Mutational analysis of a nanobody designed against a MarR family regulator

The target is a MarR family transcriptional regulator from Pseudomonadota. The site is a mostly helical surface with an adjoining loop, where hydrophobic side chains lie among polar and charged ones.

Target sequence: MPVHYFTDFMMDTAMLQTESSARRNFAIQLGQTTRLWRRVIDRELQPYGLTQAAWLPLLFIARGDAPIHQKALAESLGLDASAVVRVLDNLQKQGVIERREGNDRRFKEIHLTESGIALVNRVELIAAQVRNQALEGVSEQDIQQVSRVIGQVIDNLSQTESRQS

Starting nanobody (VHH, 122 residues): EVQLQASGGGLVQAGGSLRLSCAASGSGYIRASMAWYRQSPGKERELVAKSAKGEKTYADSVKGRFTISNDAAKNTVDLQMNSLKPEDTAVYYCNAKVIRASAFGLLERDVWGQGTQVTVSS

Backbone model:
């Protein structure tokens, strides 16, 4: 075999040996951050009887510009129809949502009740408190810089997926 | 991925009307707000109208003449422009603030459509 293949292999290995630990650890640290952040939020929401399966749909319903239909909610959450029905039935039983007649008779609109609005406000407050704790001592400038960096990483990874499809 | 497509621009005489439409496509998100911006040559892009949670906001220069409307069934937002003036000449851009699920809440992003030219002749 040509010496060139051996030389190229040794150069690739040497590059791995000189890679900084920050570069190697980047994805691992992002994963740890996500898991810890999620765990803290879930713990703070546990007294309200909310799992992520319940509070994410509530926030989607609350944040939408217009009332959302069940099908659109399922698509937004990546859930099948039966999973969304179970979540909505439980939320309606708790009195935090109700279904109303909308413009399309085939599907009812999902609306927050007064207690649903109060619950969403509590979820939003807890999420903000967790953000404040997690970002304590982190400047606004650093937050914006990190957001730009993570945005570039997301773009690079999205392009890789597009090339493979 | 969320994409916005704007249409409805063109040439119109002063006093005339145009209706712009912005269609959103893609899945796995909800819209938190929809807006129309415009940009004249040599100027910064400026907000024209915004719709969020049933509330509508308008720039002072277009109040009473422009109406933003949201059609959730068609996943579109329209801008009805009446009593057009030459100073309304600009490239109009639709914008959406969209929300996706994440591991610890909602991720908000601004998405922009391609511009559509509106030209109002005197």
């Amino acid at each position: 075999m040509p010496v060139h293949y051996f030389t190229d292999f040794m150069m690739d290995t040497a590059m791995l040996q000189t890679e900084s630990s920050a570069r190697r650890n980047f994805a691992i640290q992002l994963g740890q951050t996500t898991r810890l952040w999620r765990r803290v939020i879930d713990r703070e929401l546990q007294p309200y009887g909310l799992t992520q399966a319940a509070w994410l749909p509530l926030l989607f319903i609350a944040r939408g510009d217009a009332p959302i239909h069940q099908k659109a909610l399922a698509e937004s959450l990546g859930l099948d129809a039966s999973a969304v029905v179970r979540v909505l039935d439980n939320l309606q039983k708790q009195g935090v949502i109700e279904r109303r007649e909308g413009n399309d008779r085939r599907f009812k609109e999902i609306h927050l009740t007064e207690s649903g609005i109060a619950l969403v406000n509590r979820v939003e407050l807890i999420a903000a408190q967790v953000r404040n704790q997690a970002l304590e001592g982190v400047s606004e400038q650093d937050i914006q810089q990190v957001s730009r960096v993570i945005g570039q990483v997301i773009d690079n990874l999205s392009q890789t997926e597009s090339r493979q499809s | 991925e969320v994409q916005l497509q704007a249409s409805g621009g063109g040439l119109v005489q002063a006093g005339g009307s145009l209706r712009l439409s912005c269609a959103a496509s893609g899945s796995g998100y909800i819209r938190a707000s929809m807006a129309w911006y415009r940009q004249s040559p040599g100027k910064e892009r400026e907000l024209v109208a915004k719709s969020a949670k049933g509330e509508k906001t308008y720039a002072d220069s277009v109040k009473g003449r422009f109406t933003i409307s949201n059609d959730a069934a068609k996943n579109t937002v329209d801008l009805q422009m009446n009593s057009l003036k030459p100073e309304d000449t600009a490239v109009y851009y639709c914008n959406a603030k969209v929300i996706r699920a994440s591991a610890f809440g909602l991720l908000e992003r601004d998405v922009w459509g391609q511009g559509t030219q509106v030209t109002v002749s005197s």

All structures and binding effects described here come from computation rather than measurement. Numbering is sequential along each chain and follows no antibody scheme. Residues belong to the binder unless assigned to the target.

Initially, I99, A101 and L106 of CDR3 and I30 of CDR1 gather around target F60, while F104 rests against target T34. E108 forms a salt bridge with target R63, and R31, K53 and N70 hydrogen-bond to target D65. This design is the first running best.

Per the model, A101K in CDR3 probably leaves recognition of the target intact. Alanine contacts target F60, whereas lysine also reaches target L56 and L77 and hydrogen-bonds to the latter's backbone. The cost of placing a charge among hydrophobic groups may offset these additions, and A101 stays.

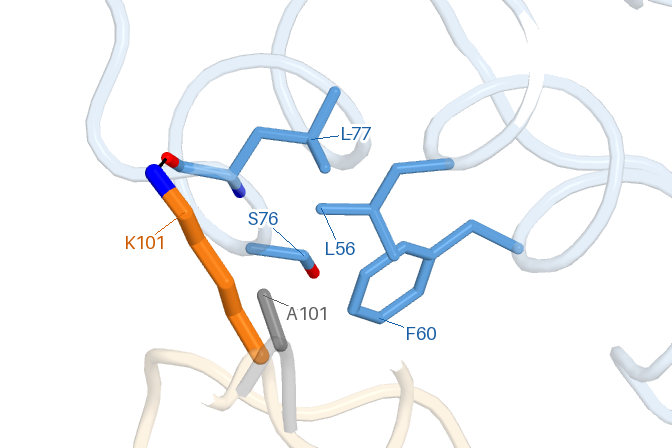
A101K with target L56, F60, S76 and L77, showing the old side chain in gray, the new in orange and target residues in blue. Each close-up shows one of several predicted models, with close polar atoms joined by dashes; the discussion ignores those that don't recur across predictions.

Carrying A103I in CDR3, the binder is predicted to be unchanged in binding relative to the running best. A backbone hydrogen bond to target Q52 gives way to packing against target R38, apparently an even trade, and the mutation is dropped.

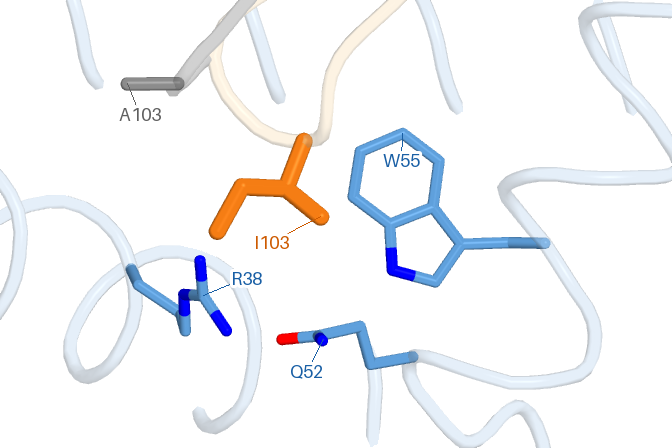
A103I with target R38, Q52 and W55, the old binder superposed on the new pose.

Y29F in CDR1 seems to leave predicted affinity intact. Either ring only grazes target S76, suggesting that the hydroxyl contributes little. Y29 is retained.

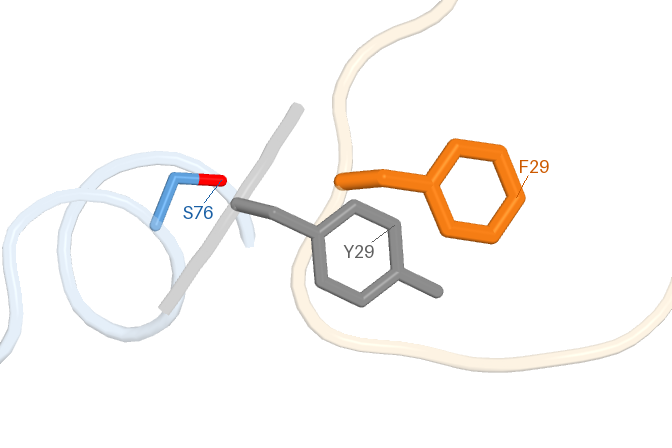
Y29F beside target S76.

If I30L+A52I is made, modelled binding is likely to be comparable. L30 preserves packing against target F60 and I68 but loses target S76, while CDR2 position 52 remains at the fringe of target D65. K53 gains a hydrogen bond to the backbone of target G64, with no evident net benefit. Neither mutation is kept.

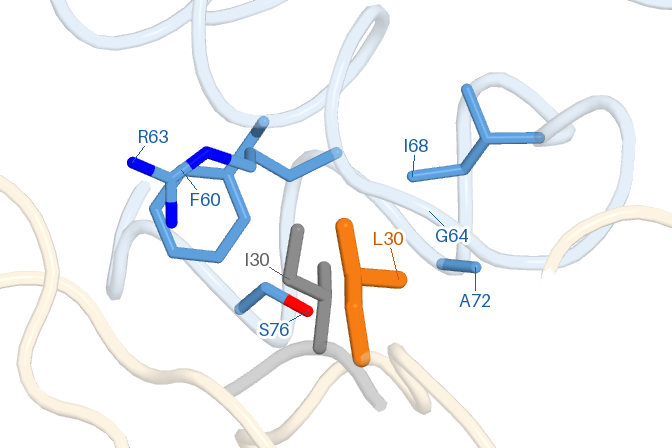
I30L with target F60, R63, G64, I68, A72 and S76.

The CDR1 mutation A32V is predicted to strengthen binding to the target. Alanine only brushes target R63 and D65, whereas valine packs against that arginine, and R31 gains a salt bridge with target D65. The branched side chain may fill a small gap and steady the neighboring charge pair. This variant becomes the running best.

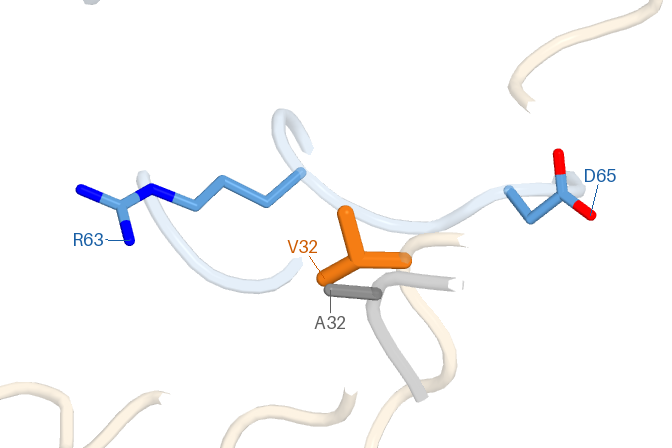
A32V with target R63 and D65.

Judged against the running best, G105S in CDR3 confers diminished computed binding. Glycine lightly touches target Q52 and L56, and serine only the latter, which hardly explains the loss. The loop may need a backbone conformation that glycine adopts more easily, and G105 stays.

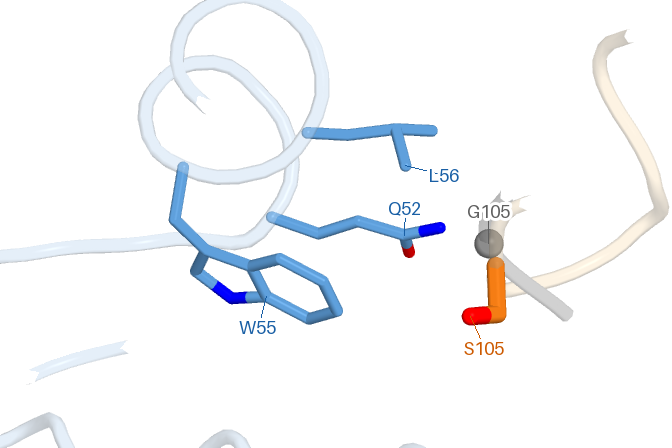
G105S with target Q52, W55 and L56.

Per the model, Y29I+V32A probably preserves recognition of the target. Position 29 loses the backbone hydrogen bond it now makes to target S76, and position 32 gives up its packing against target R63. Meanwhile, the G28 backbone gains hydrogen bonds to target E75 and S76, and I30 meets target A72. These CDR1 contacts may compensate for the losses. Y29 and V32 are retained.

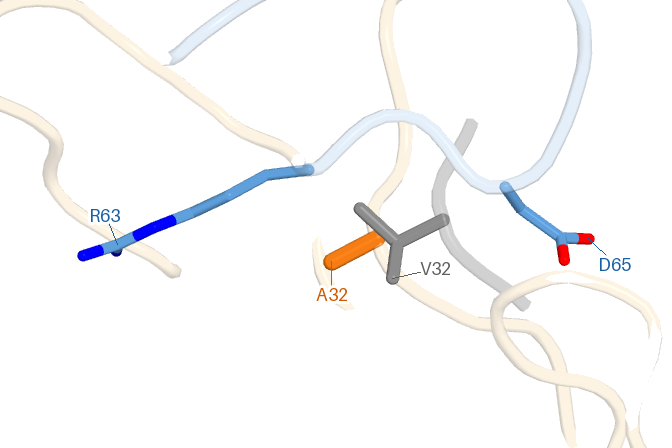
V32A with target R63 and D65.

With F104H in CDR3, the binder is expected to match the running best in binding. Both rings lie against target T34, so this contact appears to tolerate a more polar side chain. The mutation is not adopted.

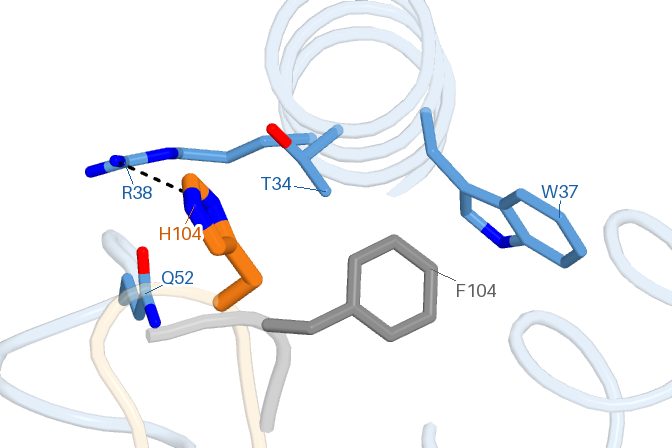
F104H with target T34, W37, R38 and Q52.

I99R in CDR3 seems to diminish predicted affinity sharply. Isoleucine sits against target F60 and R63, whereas the arginine variant cannot be placed reliably on the target. A long cationic side chain plausibly disrupts the hydrophobic packing and repels target R63. I99 stays.

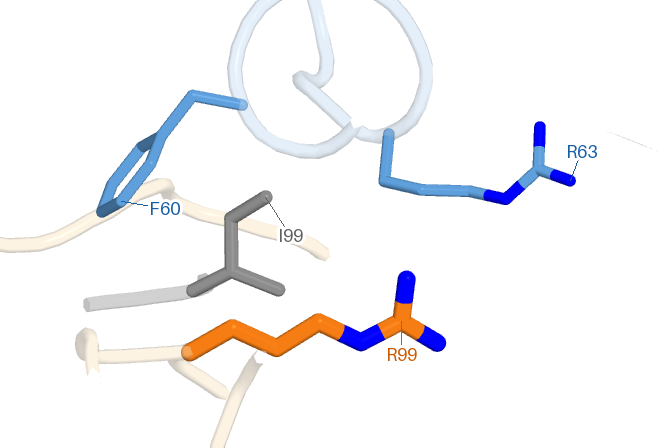
I99R with target F60 and R63.

If I30N is made, computed binding is likely to be better. Isoleucine packs against target F60, I68 and S76; asparagine keeps only the phenylalanine contact but adds a hydrogen bond to that residue's backbone. The amide may satisfy a polar group that neither isoleucine nor the earlier leucine side chain can. N30 joins V32 in the running best.

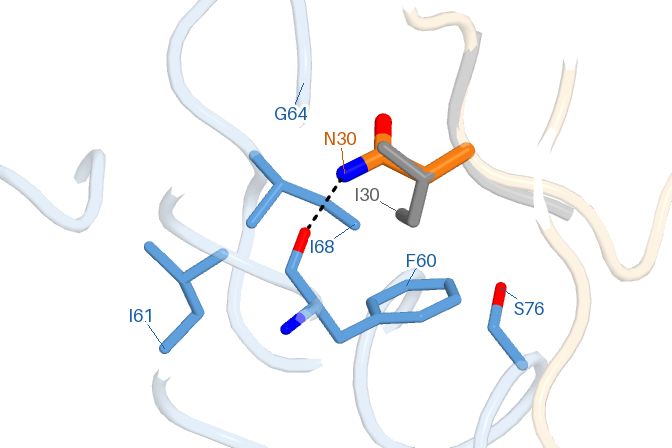
I30N with target F60, I61, G64, I68 and S76.

The CDR3 mutation A103Y leaves predicted binding as it is. Tyrosine retains the backbone hydrogen bond to target Q52 and adds a hydrogen bond to target R38. Competition with water may make that addition worth little, and A103 stays.

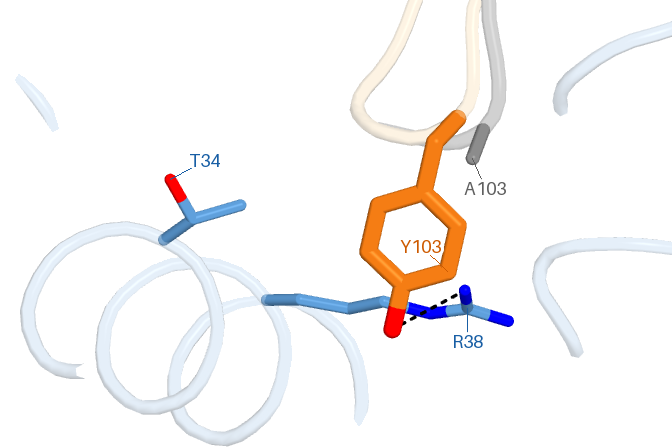
A103Y with target T34 and R38.

Compared with the running best, S33F in CDR1 confers no appreciable change in modelled binding. Serine skims target D65, while phenylalanine finds no lasting partner on the target, so its bulk seems unused. Elsewhere, A101 regains packing against target F60. The mutation is dropped.

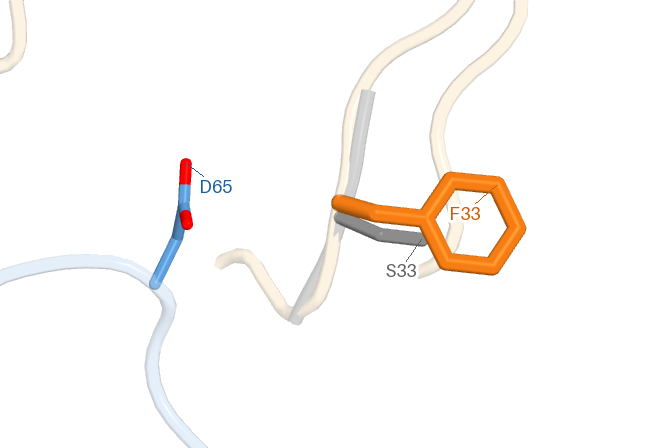
S33F beside target D65.

Per the model, A101P+F104L probably enhances recognition of the target. In the running best, A101 rests against target L77; proline also covers target L56, F60 and S76. Leucine keeps the contacts that F104 now makes with target T34 and W37 and adds target R38. Proline may stiffen CDR3 while supplying uncharged packing, and leucine may fit the helix better than a flat ring, but neither is tested alone. Both are carried forward.

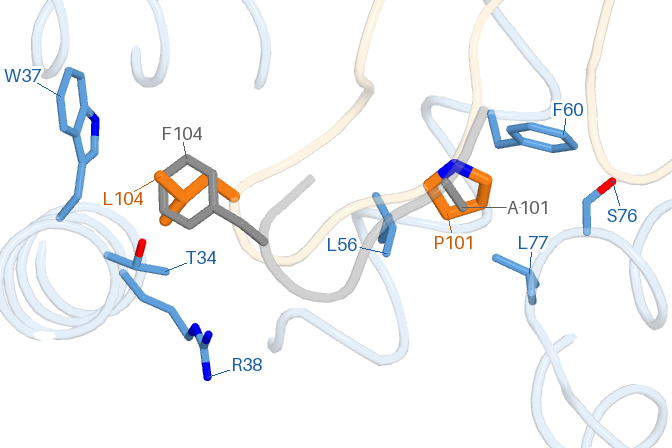
A101P+F104L with target T34, W37, R38, L56, F60, S76 and L77.

Carrying L107Y in CDR3, the binder is essentially unchanged in predicted binding. Leucine has no persistent target contact, and tyrosine only just reaches target I154, probably too lightly to matter. L107 is retained.

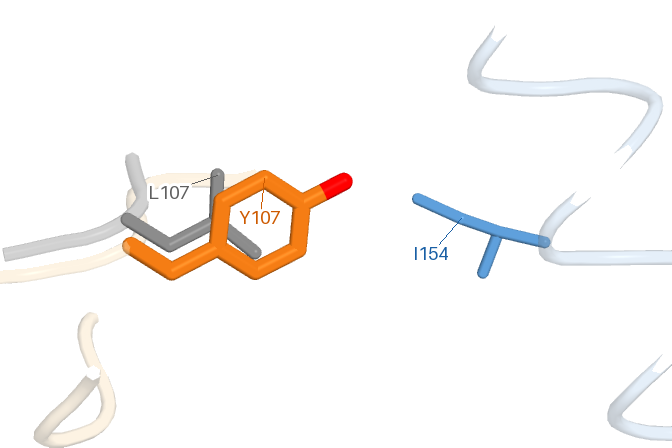
L107Y beside target I154.

T57F in CDR2 appears to leave computed affinity intact. Neither side chain engages the target consistently, as expected outside the interface, and T57 stays.

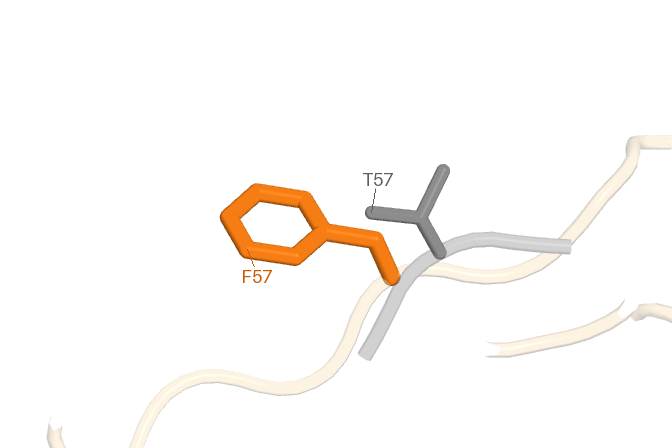
T57F, with no target residue near enough to be drawn.

The overall best design is I30N+A32V+A101P+F104L. Its predicted binding is far better than that of the starting nanobody, and its interface is modelled with confidence.

Final sequence: EVQLQASGGGLVQAGGSLRLSCAASGSGYNRVSMAWYRQSPGKERELVAKSAKGEKTYADSVKGRFTISNDAAKNTVDLQMNSLKPEDTAVYYCNAKVIRPSALGLLERDVWGQGTQVTVSS

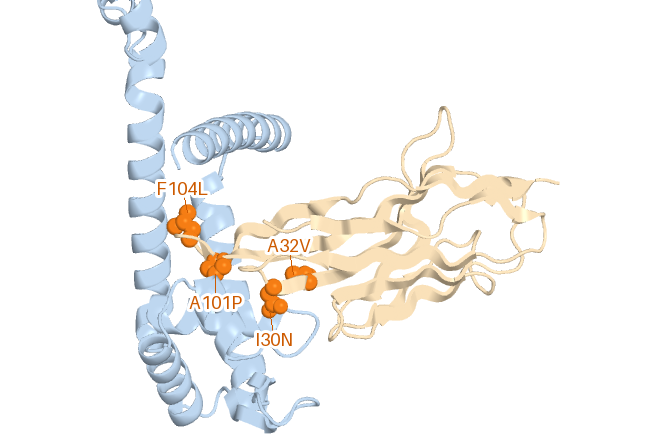
The final complex, with the target in pale blue, the binder in pale orange and the mutated side chains as orange spheres.

The predictions favor a nonpolar CDR3 surface, with I99, P101 and L106 covering the patch around target F60 and L104 lying against target T34, W37 and R38. P101 and L104 are supported only as a pair, and L106 only by its contacts. In CDR1, they favor an amide at position 30 that can hydrogen-bond to the backbone of target F60, and a small branched side chain at position 32 against target R63.

Polar contacts, untested by mutation, complete the modelled interface: R31 and N70 with target D65, K53 with the backbone of target A62, and E108 with target R63. Positions 29 and 103 hydrogen-bond through their backbones, and extra bulk at 33, 57, 103 or 107 brings no predicted gain. The changes to avoid, according to the predictions, are serine in place of G105 and, above all, a charged arginine in place of I99.